Shaping a minibinder against ribonuclease Z

The target was ribonuclease Z from Robertkochia, or possibly a single domain of that protein.

Target sequence: MIIDSNESTTLITQESISLPTFRERLTEAYSKFKNDNIIVNLLAFTGISAGDLMELHELAMDHLNSGKSFVIVNDSVNYDEVNNDLVVVPTVKEAYDLIEMDEIARDLDA

Starting binder, a helical protein of 69 residues: RLRREYFREKFRKIFITVSKRVKDPKKLEKLESKFNNLDDYFDNNPDMSFQEILKIIISFLKELKALLQ

The site lay toward the target's C-terminus. It comprised a stretch from Y79 to P90, including the short strand V87 to V89, and a helix in which hydrophobic L98, M101, I104 and L108 sat among acidic E94, D97, E100, D102, D107 and D109. The binder faced it with its first and third helices. Below, residues numbered 79 or higher belong to the target, and all lower numbers to the binder.

Every structure and outcome here was a computed prediction, with no affinity measurement behind it. Each candidate was made from the best design so far, the working design, and compared with it.

The first candidate combined R3M and K65Q and was predicted to be helpful. In the first helix, R3 had only grazed the target, whereas methionine packed against Y79, V87 and V88, a surface suited to a flexible, nonpolar chain. In the third helix, Q65 traded a salt bridge to D107 for a hydrogen bond and stayed against L108. Binder Y6 also gained contact with V87. Both mutations were kept, though their contributions could not be separated.

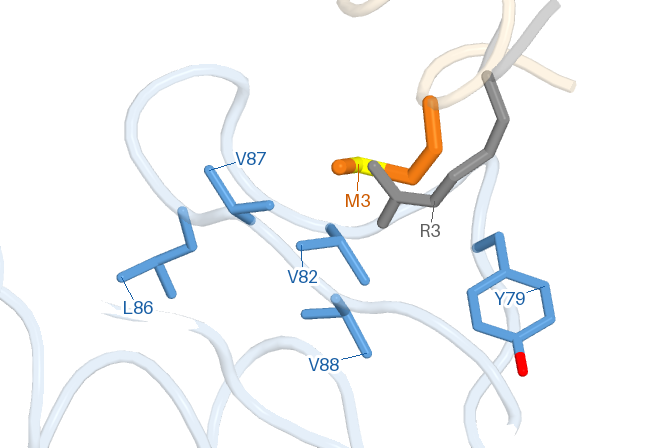
R3M beside target Y79, V82 and L86 to V88, with the old side chain gray, the new one orange and target residues blue. Dashes in these pictures mark polar contacts in a single prediction; the text goes by what most predictions agree on, which may be fewer bonds.

M3S with K10N was predicted to be harmful. Serine lost methionine's packing, and N10 scarcely reached M101, where lysine had packed while forming a salt bridge with D102. Both replacements were probably too short.

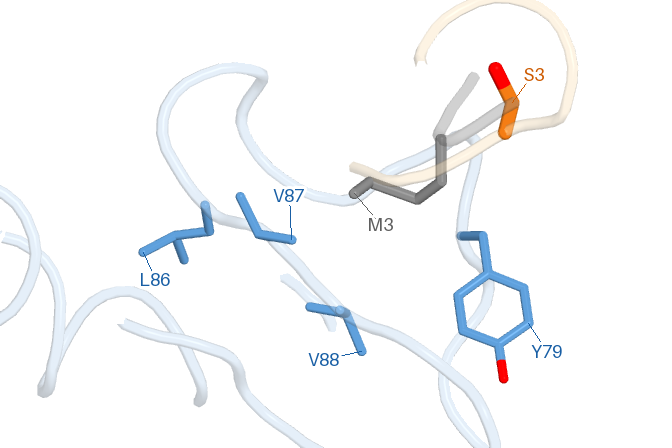
M3S near target Y79, L86, V87 and V88.

Pairing L2H with Q65I was also predicted to be harmful. L2, in the binder's opening loop, had rested on D80, and Q65 had hydrogen-bonded to D107, which an isoleucine side chain cannot do. The complex could not be modelled reliably, so the cause remained uncertain.

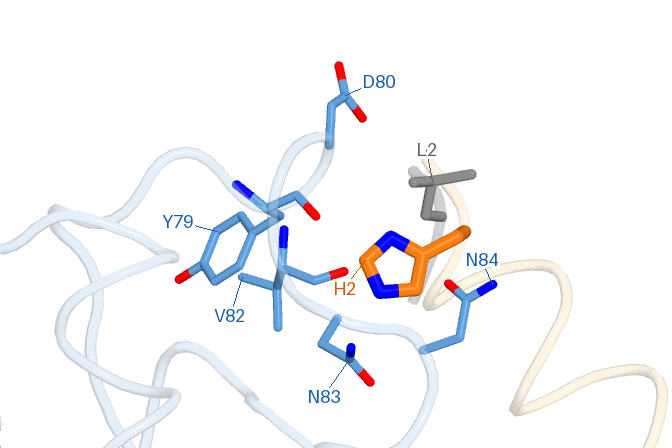
L2H with target Y79, D80, V82, N83 and N84.

R21K, in the first helix, was predicted to be harmless, making little difference. Arginine had hydrogen-bonded to the backbone of L108, and lysine reached the backbone of L108, D109 and A110. The wider contact brought no evident advantage, and R21 stayed.

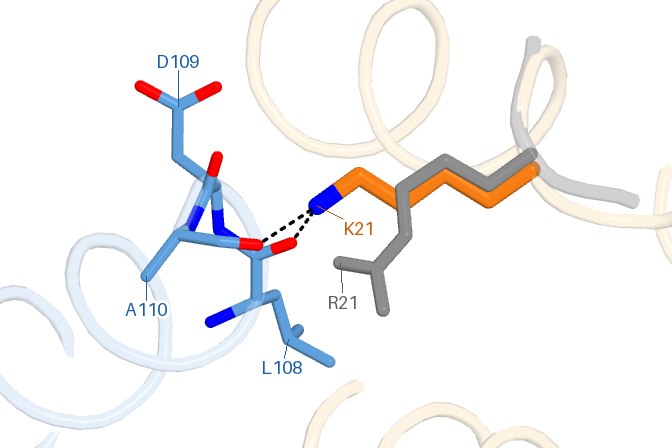
R21K beside target L108, D109 and A110.

For Q51W, the prediction was harmful. Near the start of the third helix, Q51 had packed on K93 and E94 and hydrogen-bonded to E94 through its own backbone. Tryptophan may have crowded this close approach, although no dependable pose emerged to show it.

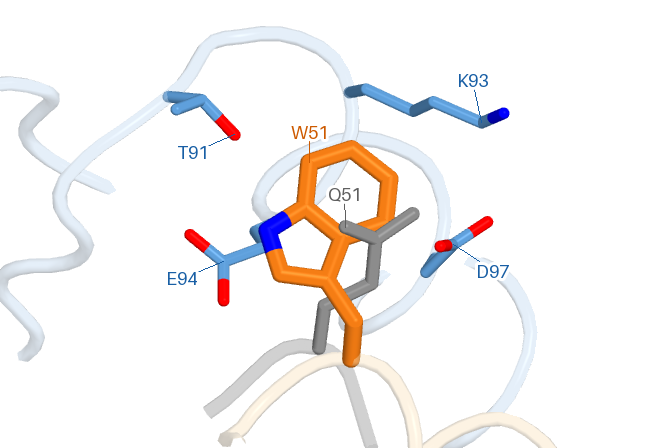
Q51W with target T91, K93, E94 and D97.

Together, F7Y and I58Y were predicted to be very harmful. F7 had lain against V89 and L98, while I58, midway along the third helix, had packed on D97, E100 and M101. A hydroxyl in the first spot or a large ring in the second might have fitted poorly, but the model left the binder's placement unresolved.

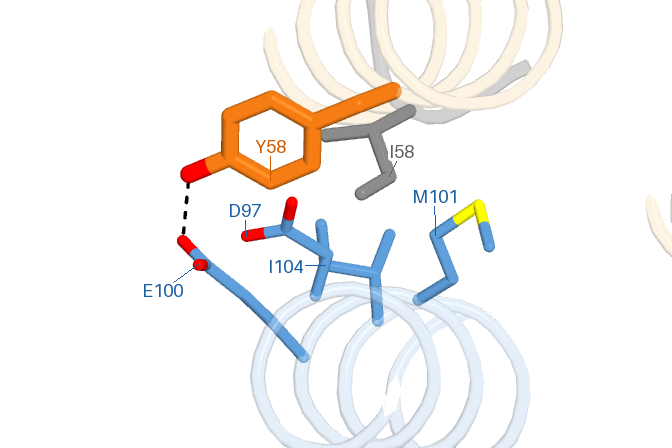
I58Y with target D97, E100, M101 and I104.

The single mutation F50M was predicted to be helpful and entered the working design. Both side chains packed on P90, so the local contacts did not explain the gain. The new contact lay elsewhere, between binder R1 and target N84, perhaps reflecting a small shift in how the binder sat.

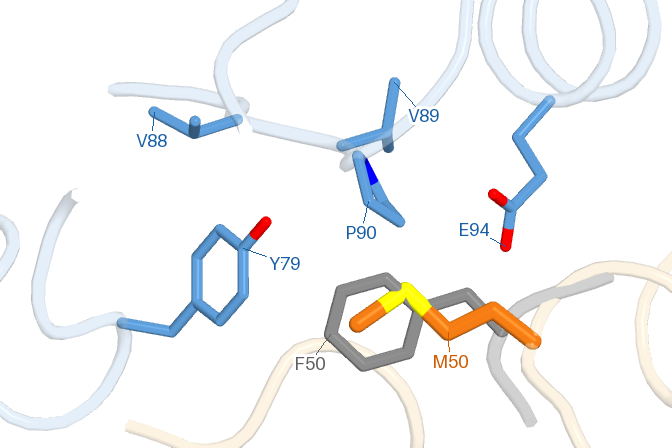
F50M near target Y79, V88, V89, P90 and E94.

K55H and L64P made a candidate predicted to be very harmful. The original residues had only brushed K93 and L108, respectively, and the new complex had no trustworthy pose. Proline lacks the backbone NH that a helix needs, so disruption of the third helix was a plausible cause.

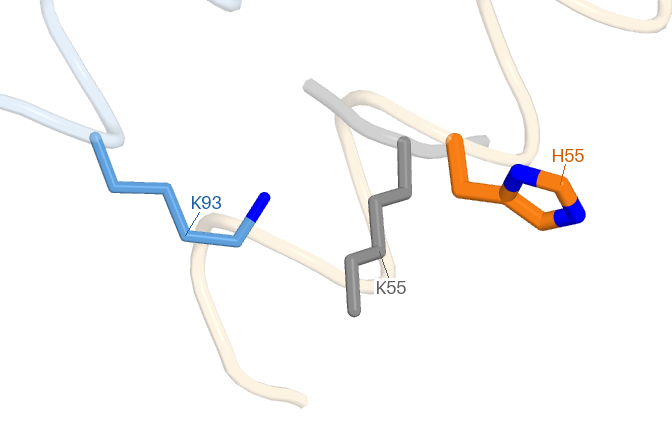
K55H beside target K93.

Combining F7L with R21Y was predicted to be harmless, with no clear gain or loss. Leucine gave up the ring's packing on V89 and L98, only grazing L98 and M101, and tyrosine lost the hydrogen bond to the L108 backbone. Meanwhile M3 and M50 picked up V89, and L54 picked up M101, although M50 left P90 and L54 left E94. This repacking may have offset the losses. Neither mutation was kept.

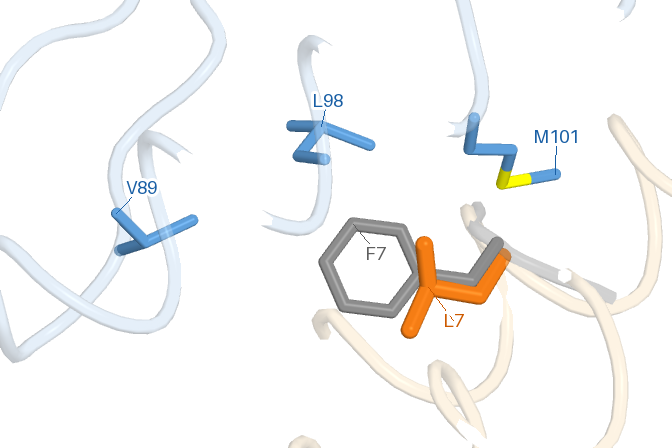
F7L among target V89, L98 and M101.

Next came M50Y with K55Q, predicted to be helpful. Tyrosine packed on E94 as well as P90. Glutamine replaced a lysine that had hovered near the like-charged K93, and it hydrogen-bonded to D97. Binder L61 also gained L108, while L54 lost E94. Broader packing or the better polar match could have accounted for the gain, and both mutations were carried forward.

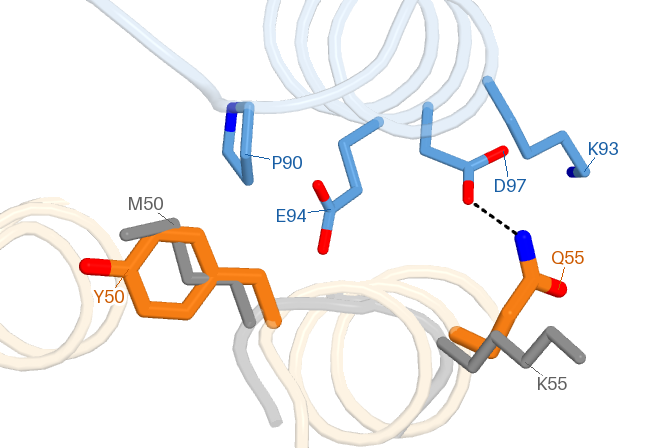
M50Y and K55Q with target P90, K93, E94 and D97.

R1S with L31V was predicted to be very harmful. R1 had made a backbone-to-backbone hydrogen bond with Y79, bonded to the backbone of N84 and L86, and packed on N84. Serine merely brushed D80, and Y6 lost V87. Position 31, in the second helix, had no lasting target contact either way, though an effect on the binder's fold remained possible.

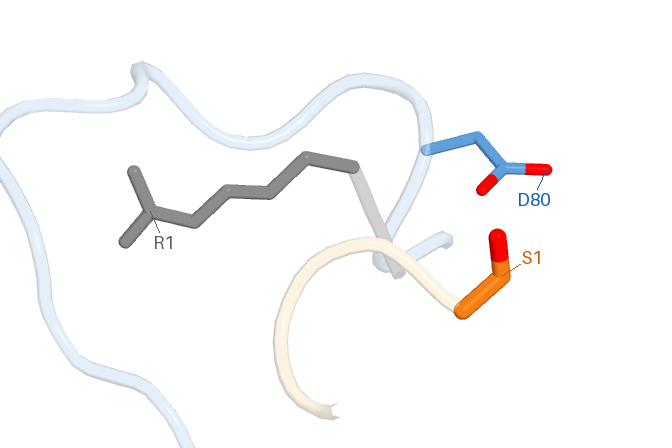
R1S near target D80, with the old binder laid onto the new pose.

When R1S was paired with M3R, the prediction was again very harmful. S1 made no stable contact. R3 exchanged methionine's packing on V87 for packing on Y79 and a hydrogen bond to the V88 backbone, while Q51 lost K93 and L54 lost D97. The mutation shared with the previous candidate suggested that R1 was an anchor, its long side chain suited to reaching backbone carbonyls.

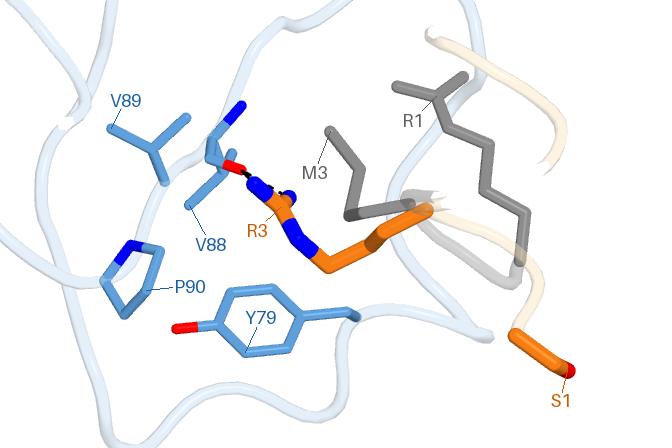
R1S and M3R with target Y79, V88, V89 and P90, the old binder laid onto the new pose.

The combination of M3F and I58Y was predicted to be very harmful. It put rigid rings in place of the aliphatic chains that had packed on V87 and against the target helix. No reliable pose was obtained, as with the earlier I58Y candidate, which cast suspicion on that mutation without isolating it.

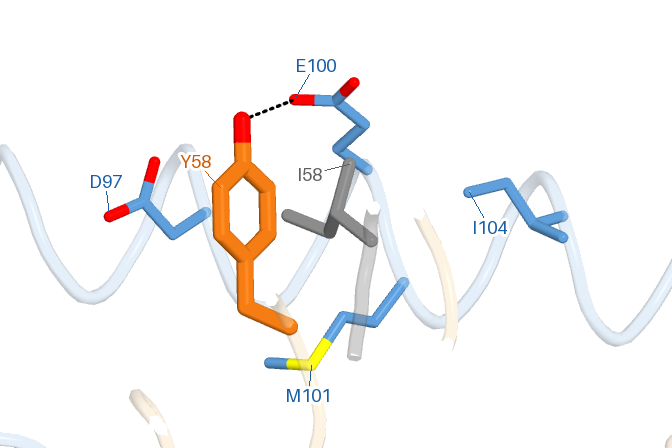
I58Y among target D97, E100, M101 and I104.

Y50A with I58H was likewise predicted to be very harmful. Alanine lost P90 and hardly reached E94, and histidine retained E100 and M101 but lost D97. Binder R1 also let go of N84. New contacts from M3 and F7 to V89 apparently did not compensate.

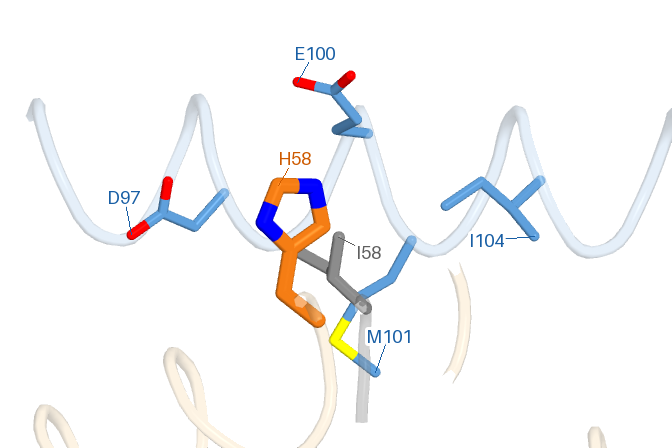
I58H with target D97, E100, M101 and I104.

For Q55Y and I57V, the predicted effect was very harmful. Tyrosine lost the hydrogen bond to D97 and found no regular partner, whereas valine still packed on M101. The missing bond was the clearest local explanation, although the smaller valine could also have loosened the packing. A new hydrogen bond from binder T17 to D109 did not rescue the candidate.

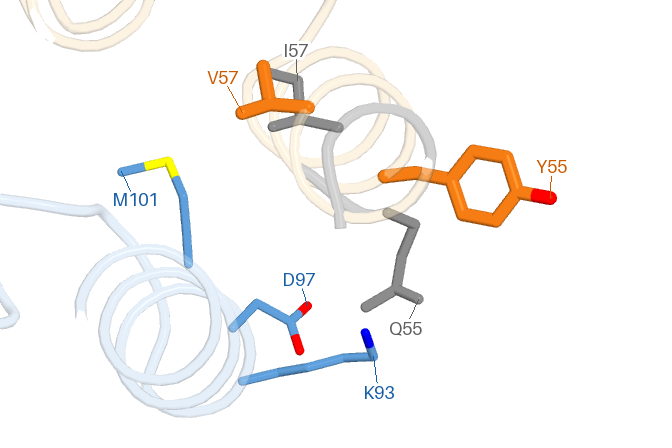
I57V and Q55Y near target K93, D97 and M101.

T17I together with Q51G was predicted to be helpful, and both joined the working design. Position 17, in the first helix, only skimmed D109 before and after. Glycine gave up the packing on K93 and E94 but preserved the backbone hydrogen bond to E94. The contacts did not account for the improvement, though they suggested that this bond mattered more than the side chain at position 51.

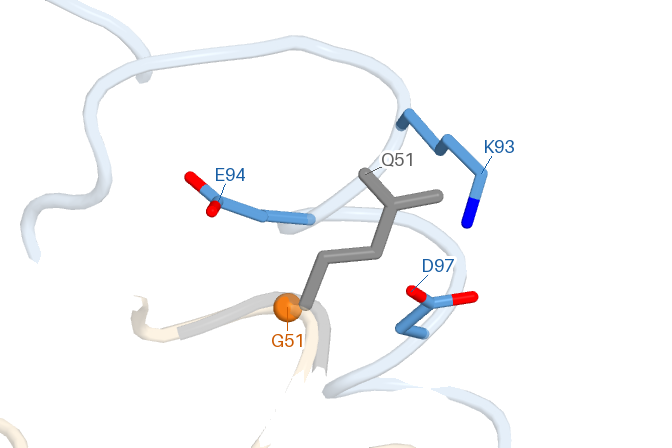
Q51G beside target K93, E94 and D97.

On its own, F7L was predicted to be very harmful. The ring had packed on L98, whereas leucine barely reached L98 and M101, despite added packing from K10 on M101 and D102. The same mutation had been tolerated alongside R21Y in an earlier working design, so its cost seemed to depend on context, perhaps on whether other residues could repack to make up for it.

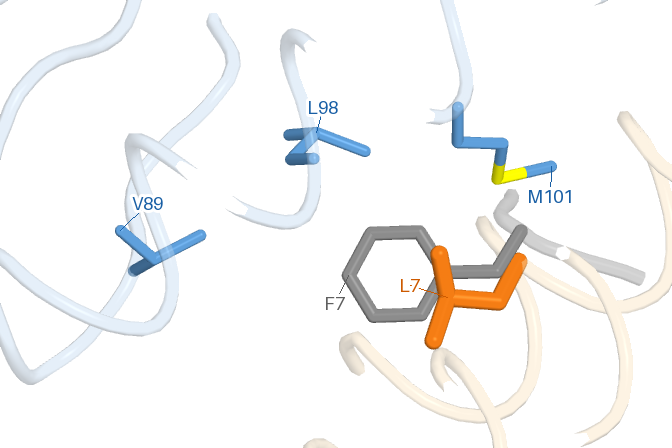
F7L with target V89, L98 and M101.

L54I with K62W was predicted to be harmful. Isoleucine kept leucine's contacts with D97, L98 and M101. Tryptophan stayed on I104 but lost the salt bridge to E100, and nearby Q65 lost both I104 and its hydrogen bond to D107. These losses pointed toward K62W, without clearing L54I.

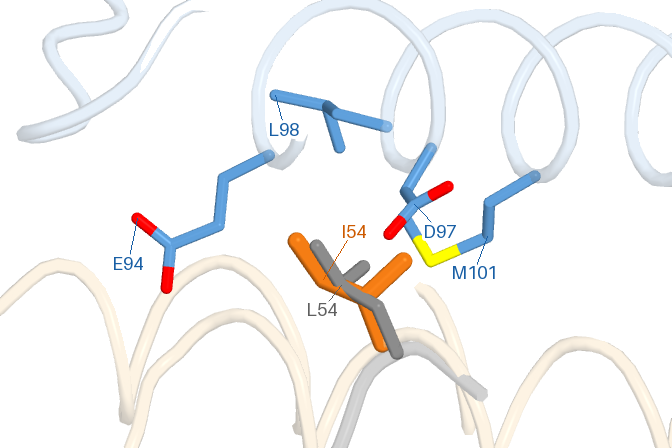
L54I among target E94, D97, L98 and M101.

The best design overall was the one that gained T17I and Q51G. It differed from the start by R3M, T17I, F50Y, Q51G, K55Q and K65Q, and was predicted to be far better, with a confidently modelled interface.

Final binder: RLMREYFREKFRKIFIIVSKRVKDPKKLEKLESKFNNLDDYFDNNPDMSYGEILQIIISFLKELQALLQ

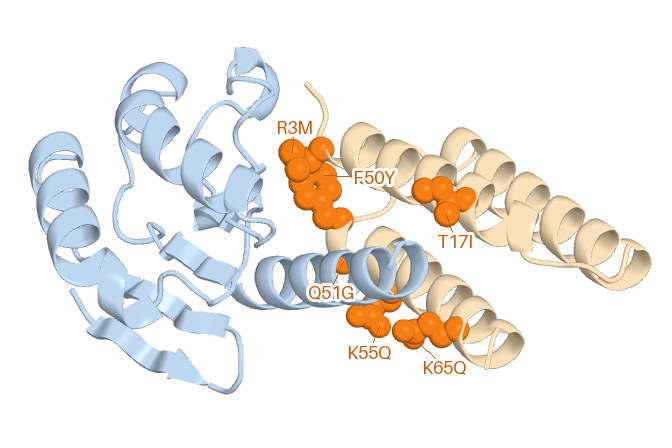
The final complex, with the target pale blue, the binder pale orange and side chains that differ from the start as orange spheres.

The predictions favored a binder that covered the hydrophobic face of the target helix, with F7 on L98, the aliphatic L54, I57 and I58 around M101, and I14, V18, L61 and L64 around L108. Along the acidic edges, they favored polar partners: K10 for D102, Q55 for D97, K62 for E100 and Q65 for D107. At the other end of the site, the preferred arrangement had R1 reaching the backbone of N84 and L86, a flexible nonpolar M3 beside Y6 on V87, and a large side chain, tyrosine in the best design, at position 50 over P90. Position 51 needed only its backbone to bond with E94, and position 21 accepted arginine or lysine.

The predictions argued against tryptophan at 51 and, in the best design, leucine at 7. Less directly, since these changes came in pairs, they discouraged rings at 55, 58 and 62, proline within the third helix, and short side chains at 1, 3, 10 and 50.